Client: My target is a Photobacterium tRNA nucleotidyltransferase: MTADKVIQIYSLFQQSAITVWIDGGWGIDALLGQQTRNHSDLDIVIQVHDVEKAIHILQEKGYMKQAEANVGDHNFVMIGDTDQIDFHVICFDDDGKGIYGPPDKNVFYPDYAFGHSGEIKGLTVNCISPQYQLESHSGYALRPCDFLDTQRLCEEFQLPVPCWLEPLS

My starting design is a 66-residue minibinder: NKKEEERKKVLKKYRKYFEKYLKSKGKDYTFEEALELVINGDYDKSDEKVLVEAFFEYFKLKRRLQ

Predicted structure:
């Protein structure tokens, strides 16, 4: 997933009045204002009412939706020739939380995850916030790239380094 | 600015310790080679833990120098 592709996709959604937030590795690089590493995929957060139109736009660009047996309608992937786009589907509640999946599972993007922007090759893009990007890494065994991403976020945005990023000796 | 130059000198010295750590684990990477492998996603999957540990020590020192 190249920077030029991210810009093309984001601009297509913008032209169609589809609001998205760049998440994942591209979201972090956008917040940092520079591409710091290669990315295989693009992670986007999108509202449920925009999903059908977004899928149609990407299908016209040669992407195909793949069904994930273990993931509901709120998280799916669209596969292109050389890259993929990962969709995180939300519905905002009255408190500004982005409800992610079944409401009874109580999984959501907090209100402070929204309202941030970054830059990719001169294009201003909506991003998931530095704070929530950091917090959302707490559920995984980190790869070296995830570790570098979270260290760069903590340094750039002066965030406290979480205890789960400091391995015990 | 004088403080910043001292930080850069200390971090350069620590890159040699990073390389010594990797060599003690059977990996003969320079700091720059290891970083490039991670940036490009070209590292061997078996090296993930060693690379995370080595980079953790580097960034821990960097934070203490701020």
């Amino acid at each position: 997933m190249t920077a030029d592709k991210v810009i093309q996709i984001y601009s297509l959604f913008q032209q169609s009045a589809i609001t998205v937030w760049i998440d994942g590795g591209w979201g972090i690089d956008a917040l940092l204002g520079q591409q710091t590493r290669n990315h295989s995929d693009l992670d986007i957060v999108i509202q449920v009412h925009d999903v059908e139109k977004a899928i149609h736009i990407l299908q016209e660009k040669g992407y195909m939706k793949q069904a994930e047996a273990n993931v509901g309608d709120h998280n799916f992937v669209m596969i292109g020739d050389t890259d993929q786009i990962d969709f995180h589907v939300i519905c905002f509640d009255d408190d500004g939380k982005g409800i992610y999946g079944p409401p009874d599972k109580n999984v959501f993007y907090p209100d402070y995850a929204f309202g941030h922007s970054g830059e990719i090759k001169g294009l201003t893009v909506n991003c998931i916030s530095p704070q929530y990007q950091l917090e959302s890494h707490s559920g995984y065994a980190l790869r070296p790239c995830d570790f570098l991403d979270t260290q760069r976020l903590c340094e750039e945005f002066q965030l406290p380094v979480p205890c789960w990023l400091e391995p015990l000796s | 600015n004088k403080k910043e130059e001292e930080r850069k000198k200390v971090l350069k010295k620590y890159r040699k310790y990073f390389e010594k750590y990797l060599k003690s684990k059977g990996k003969d990477y320079t700091f720059e080679e290891a970083l490039e492998l991670v940036i490009n996603g070209d590292y061997d999957k078996s090296d993930e833990k060693v690379l995370v540990e080595a980079f953790f020590e580097y960034f821990k020192l960097k934070r203490r120098l701020q």

How does it sit?

Consultant: Every structure and outcome here is a computed prediction, not a measurement. The binder's second and third helices cover the target's Pro144, Phe147 and Leu148, using side chains that include Val38, Leu51, Val52, Phe55, Phe56 and Phe59. At the edges, binder Ile39 and Asn40 hydrogen-bond to target Asn38, and binder Lys62 forms a salt bridge with target Glu155.

Client: Does the V52F/R63H variant enhance binding to the target?

Consultant: No, it reduces predicted binding. Binder Val52 rests on target Pro144 and Phe147, while binder Arg63 hydrogen-bonds to target Gln151. The variant cannot be placed reliably. Phenylalanine may crowd the patch, or histidine may fall short of its partner.

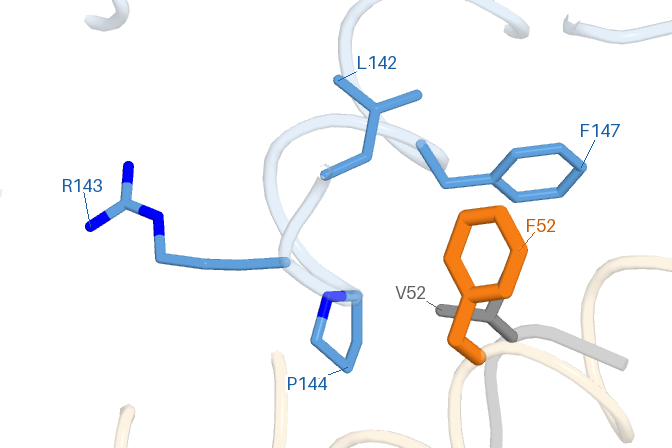
V52F beside target Pro144 and Phe147, with the old side chain gray, the new one orange and target residues blue. These views use one predicted model apiece and draw its polar contacts as dashes; the discussion ignores those that don't recur across predictions.

Client: If L51R/F59H/Q66R were made, would it lose grip on the target?

Consultant: Yes, its predicted grip would loosen, and no clear pose emerges. Binder Leu51 covers target Pro144, and binder Phe59 meets target Phe147, Leu148 and Gln151; binder Gln66 is peripheral. More polar side chains plausibly suit this greasy surface poorly.

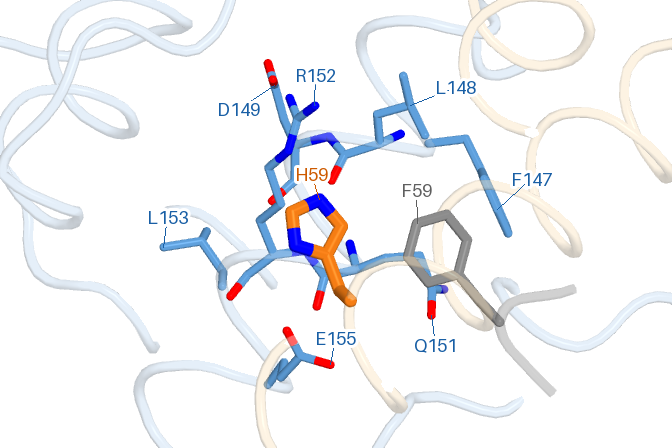
F59H, overlaid on the earlier pose, near target Phe147, Leu148 and Gln151.

Client: Does Y43F/E48Q/F56I show enhanced affinity over the incumbent, the best design so far?

Consultant: No, predicted affinity is diminished. Binder Tyr43 and Glu48 touch target Pro144, and binder Phe56 spans target Phe147 and Leu165 through Pro167. Isoleucine may not cover that span, but with the variant's placement uncertain, no single swap takes the blame.

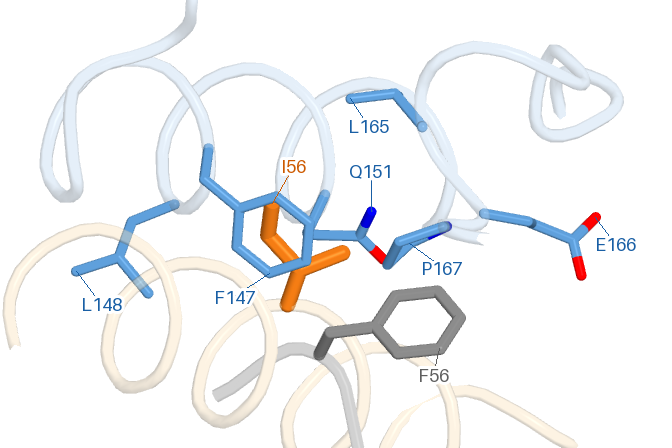
F56I, overlaid on the earlier pose, near target Phe147, Leu165 and Pro167.

Client: Rate L51A as a modification to binding.

Consultant: Harmful, most likely: the prediction worsens and offers no dependable pose. Alanine is probably too small to replace binder Leu51 against the ring of target Pro144.

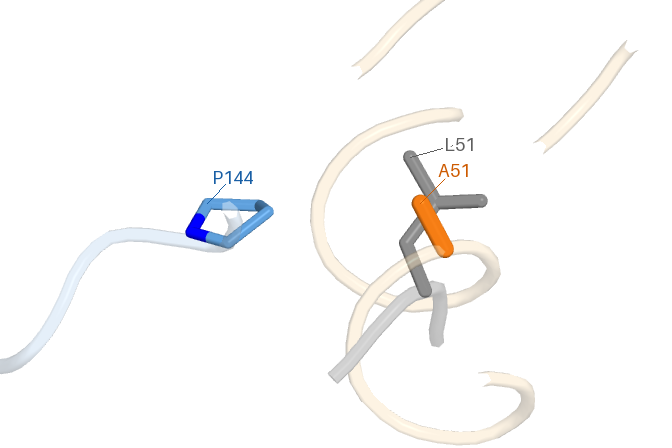
L51A beside target Pro144.

Client: Characterise the binding outcome of E48N/R63K.

Consultant: Essentially unchanged binding is predicted. Binder Asn48 still touches target Pro144. Binder Lys63 stays against target Val161 but lacks arginine's hydrogen bond to Gln151, and binder Lys62 loses its salt bridge. Those polar links seem dispensable here. The starting design remains the incumbent.

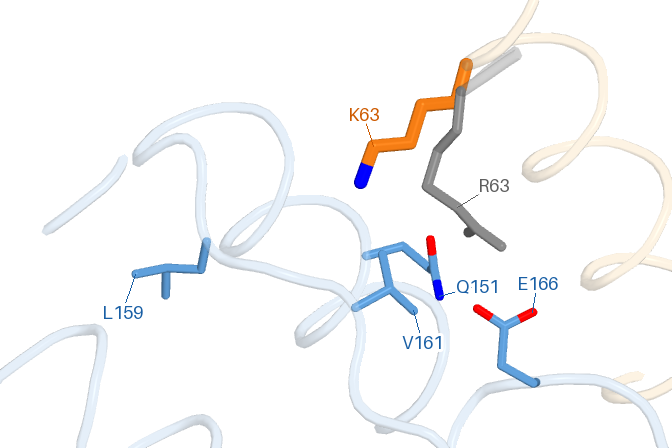
R63K near target Gln151 and Val161.

Client: Is Y43E/V52M/F56G worth pursuing for binding?

Consultant: No, it is predicted to bind worse, with no settled arrangement. The binder gives up aromatic rings against target Pro144 and Phe147, and its Val52 becomes longer. Lost packing could be responsible, as could glycine weakening the helix.

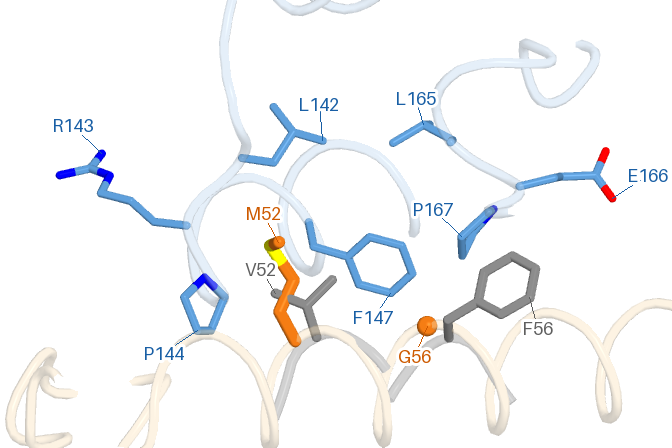
F56G and V52M, overlaid on the earlier pose, near target Pro144, Phe147 and Pro167.

Client: Does N40R/L51M enhance binding?

Consultant: No, predicted binding is about the same, so the incumbent stays. Binder Arg40 only grazes target Asn38, without the earlier hydrogen bond, and binder Met51 hardly reaches target Pro144. The contacts don't explain why this costs so little.

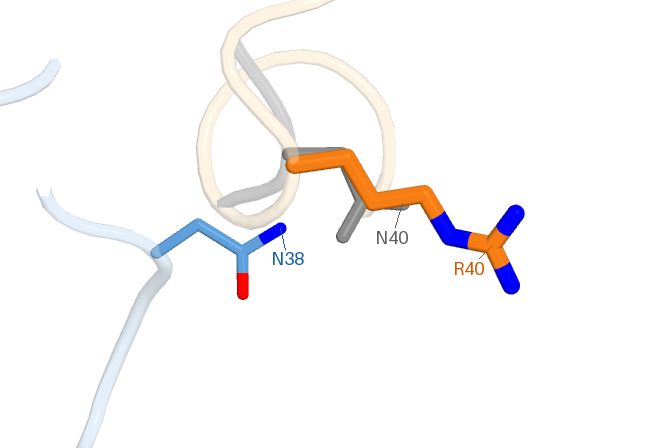
N40R beside target Asn38.

Client: If F55D were made, would it lose grip?

Consultant: Yes, its grip is expected to loosen. Binder Phe55 lies against target Phe147 and Leu148. The variant has no trustworthy pose, but burying aspartate's charge against those nonpolar residues would probably be costly.

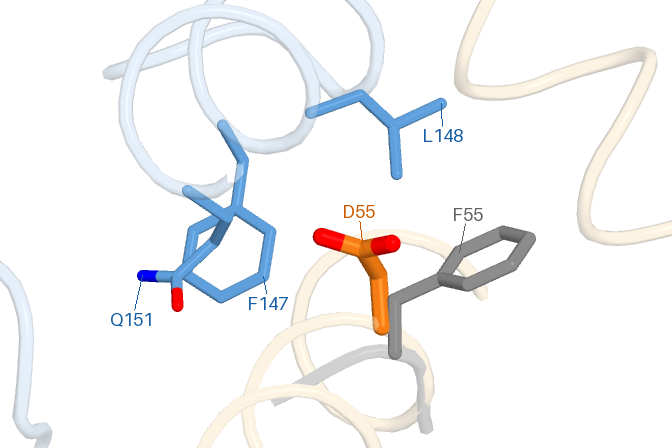
F55D, overlaid on the earlier pose, near target Phe147 and Leu148.

Client: Does V38M/I39Y show enhanced affinity over the incumbent?

Consultant: Yes, predicted affinity is enhanced, and it becomes the incumbent. Where binder Ile39 leans on target Arg37, tyrosine also reaches Thr36, Cys145 and Leu148 and hydrogen-bonds to Arg152, though the backbone bond to Asn38 goes. Binder Met38 trades target Cys145 for Phe147, and binder Arg7 gains a salt bridge to target Glu155. Tyrosine's broad ring and hydroxyl may help, but this round doesn't separate the swaps.

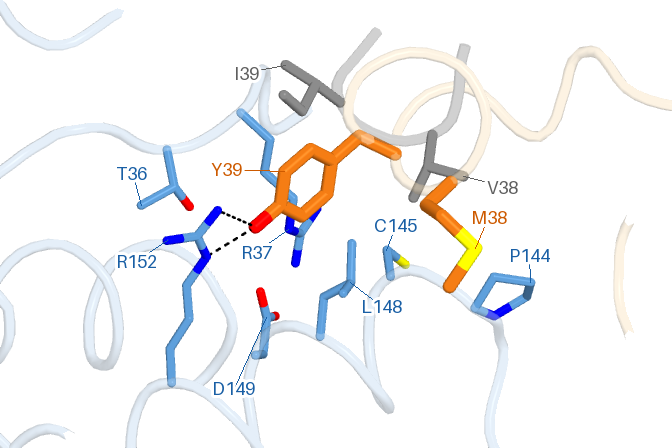
I39Y and V38M near target Thr36, Arg37, Leu148 and Arg152.

Client: Rate L35I/E48R/F56A as a modification.

Consultant: Very harmful, according to the prediction, which cannot position it with confidence. Binder Leu35 and Glu48 only brush the target, whereas binder Phe56 covers target Phe147, Glu166 and Pro167. Losing that ring is a plausible cause, though not an isolated one.

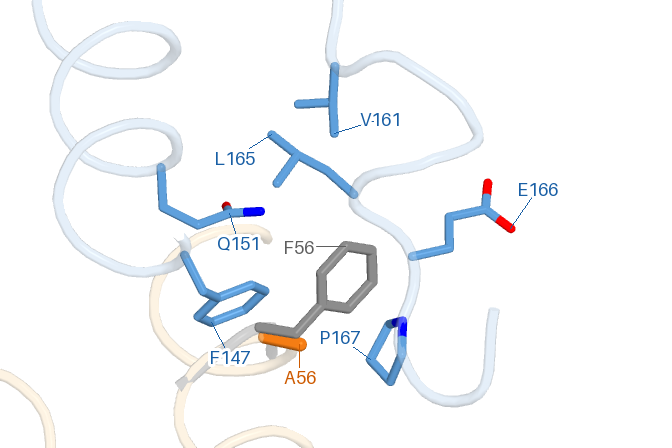
F56A, overlaid on the earlier pose, near target Phe147, Glu166 and Pro167.

Client: Characterise the binding outcome of V52T/F59Y/K62R.

Consultant: Greatly improved binding is predicted, making this the incumbent. Binder Tyr59 keeps phenylalanine's contacts with target Gln151 and Arg152, adds Leu148 and Glu155, and hydrogen-bonds to Arg152. Binder Thr52 stays on target Phe147, and binder Arg62 retains the salt bridge, although Arg7 loses its own. Binder Tyr39 and Asn40 gain hydrogen bonds to target Asn38. A hydroxyl-bearing ring at 59 may suit the patch's polar edge, but the credit belongs to the set.

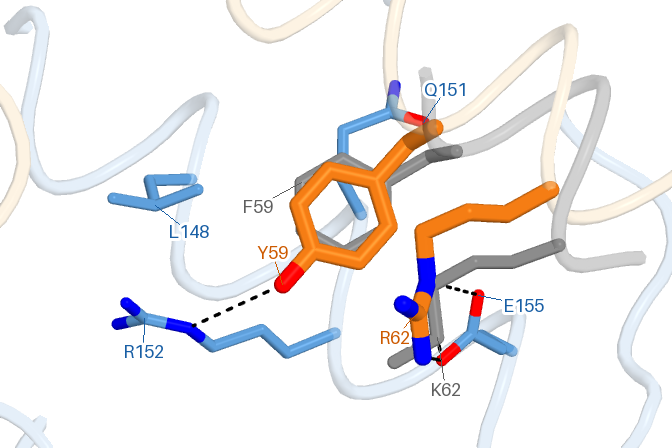
F59Y and K62R near target Leu148, Gln151, Arg152 and Glu155.

Client: Is F56R worth pursuing for binding?

Consultant: No, on this incumbent it is predicted to bind far worse. Binder Phe56 touches target Gln151, Glu166 and Pro167; arginine keeps Pro167 and otherwise meets Phe147. Binder Tyr59 also loses packing against target Arg152 and Glu155, suggesting the disturbance spreads along the helix.

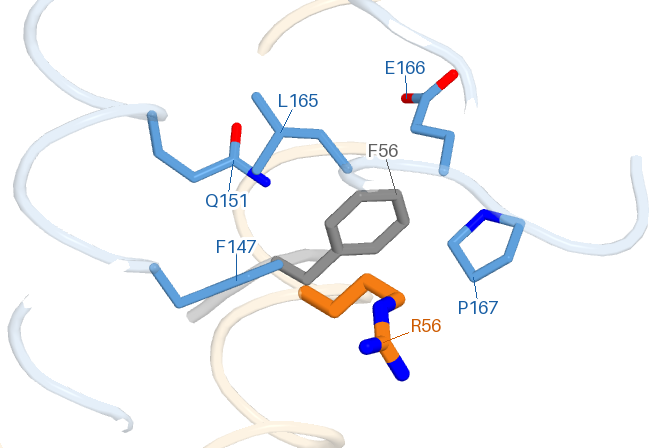
F56R near target Phe147, Gln151, Glu166 and Pro167.

Client: Does M38V/F56R/R62K enhance binding?

Consultant: Yes, it enhances predicted binding and becomes the incumbent. With binder Val38 and Lys62 restored, Arg56 lies along target Phe147, Leu165 and Pro167 and hydrogen-bonds to the Trp164 backbone. Binder Thr52 leaves target Phe147 and bonds to the backbone of target Leu142, while binder Val38 regains target Cys145. Since F56R alone does badly, one or both reversions probably let the binder settle in a way that accommodates arginine.

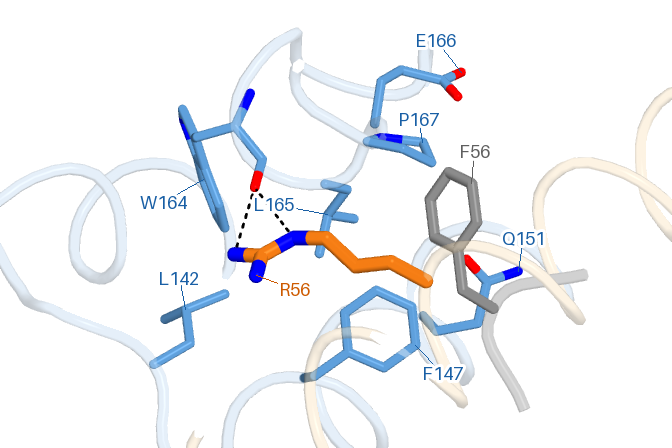
F56R near target Phe147, Trp164, Leu165 and Pro167.

Client: If Y39M/R56G/E57K were made, would it lose grip?

Consultant: Yes, its modelled grip would loosen sharply, leaving no credible pose. Binder Tyr39 holds the target's Thr36 to Asn38 loop, while binder Arg56 and Glu57 meet target Pro167. The swaps may weaken both sides of the interface at once.

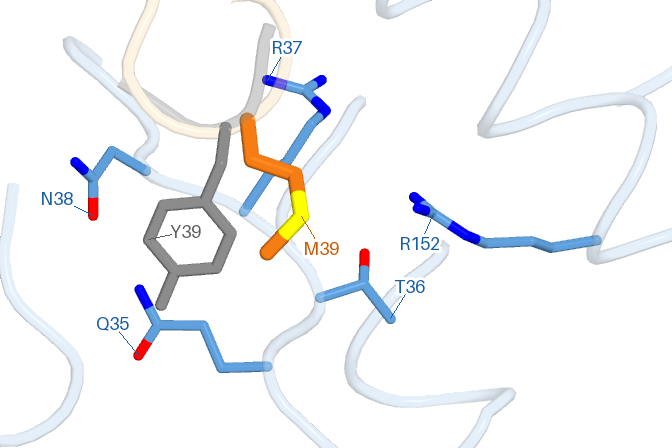
Y39M near target Thr36, Arg37 and Asn38.

Client: Does K60S show enhanced affinity over the incumbent?

Consultant: Yes, computed affinity is enhanced, and the swap is kept. Like lysine, binder Ser60 touches target Pro167, but it adds a hydrogen bond to Glu166. Binder Arg56 now also reaches that glutamate, and binder Arg63 bonds to the backbone of target Leu165. A short polar side chain seems to let this stretch fit more closely.

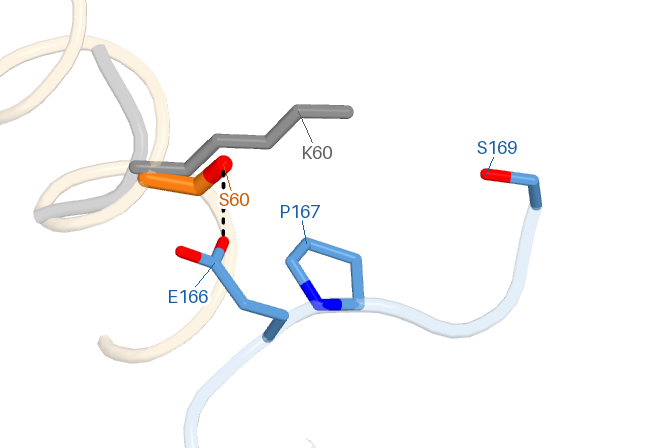
K60S near target Glu166 and Pro167.

Client: Rate L51I/E53Q/Y59T as a modification.

Consultant: Most likely very harmful, with no firm pose predicted. Binder Tyr59 covers target Phe147, Leu148 and Gln151, which threonine probably cannot match. Isoleucine may also fit target Pro144 less well than binder Leu51 does; binder Glu53 has little contact to lose.

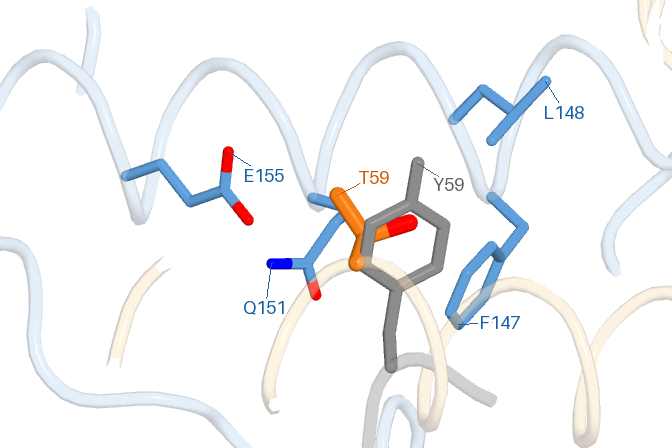
Y59T, overlaid on the earlier pose, near target Phe147, Leu148 and Gln151.

Client: Characterise the binding outcome of R56I/E57D/Y59L.

Consultant: Severely impaired binding is predicted, and the geometry is unresolved. Isoleucine cannot make binder Arg56's side-chain hydrogen bond to target Trp164, aspartate has less reach toward target Pro167, and leucine removes a ring beside target Phe147. Any of these could contribute.

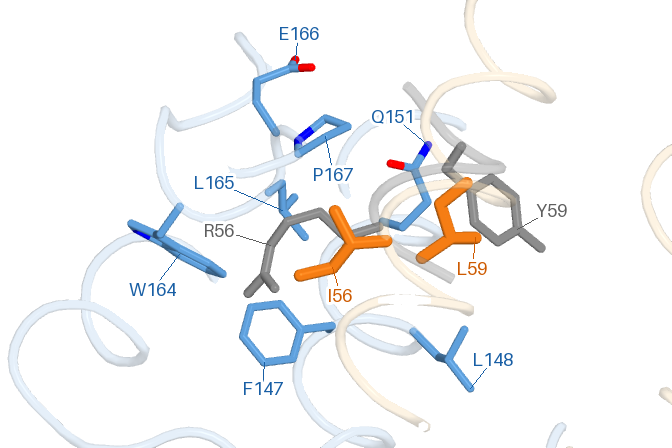
R56I and Y59L near target Phe147, Leu148, Trp164 and Pro167.

Client: Is Y39W/Y59S worth pursuing for binding?

Consultant: No, it is expected to bind far worse, and it finds no convincing placement. Tryptophan may be too bulky where binder Tyr39 meets target Thr36 to Asn38, or serine may leave target Phe147 and Leu148 poorly covered.

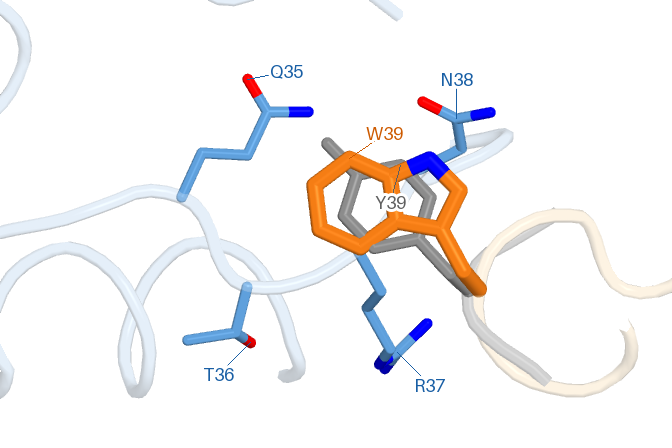
Y39W near target Thr36, Arg37 and Asn38.

Client: Which design comes out best?

Consultant: The one carrying I39Y/V52T/F56R/F59Y/K60S, with a confidently modelled interface and far better predicted binding than the start: NKKEEERKKVLKKYRKYFEKYLKSKGKDYTFEEALELVYNGDYDKSDEKVLTEAFREYYSLKRRLQ

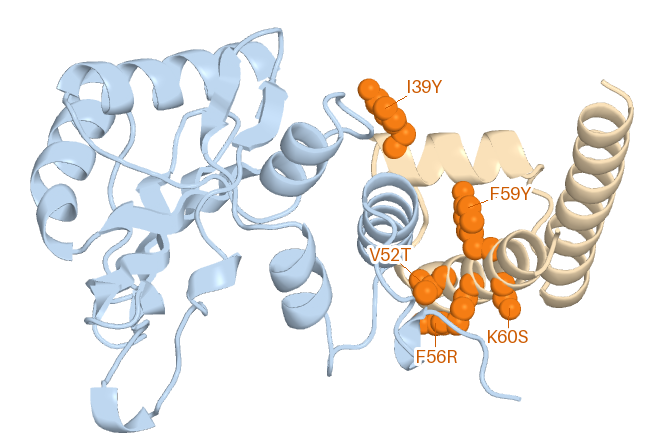
The whole final complex, with the target pale blue, the binder pale orange and side chains that differ from the start as orange spheres.

Client: What does this target want from a binder?

Consultant: The predictions favor nonpolar cover over target Pro144, Phe147 and Leu148, supplied by binder Val38, Leu51, Phe55 and an aromatic ring at 59, tyrosine in the best design. Around that core, they favor binder Tyr39 on the target's Thr36 to Asn38 loop, and small hydroxyl side chains at binder 52 and 60 for target Leu142 and Glu166. Of the retained swaps, only K60S shows its benefit alone. Binder position 56 appears to need a large side chain: phenylalanine, or arginine when accompanied by Val38 and Lys62. Binder positions 40, 48 and 63 tolerate some polar substitutions.

The predictions argue against alanine at binder 51 and aspartate at 55. Variants that shrink 56, or put anything but phenylalanine or tyrosine at 59, also fare worse whenever tried, though always alongside other swaps.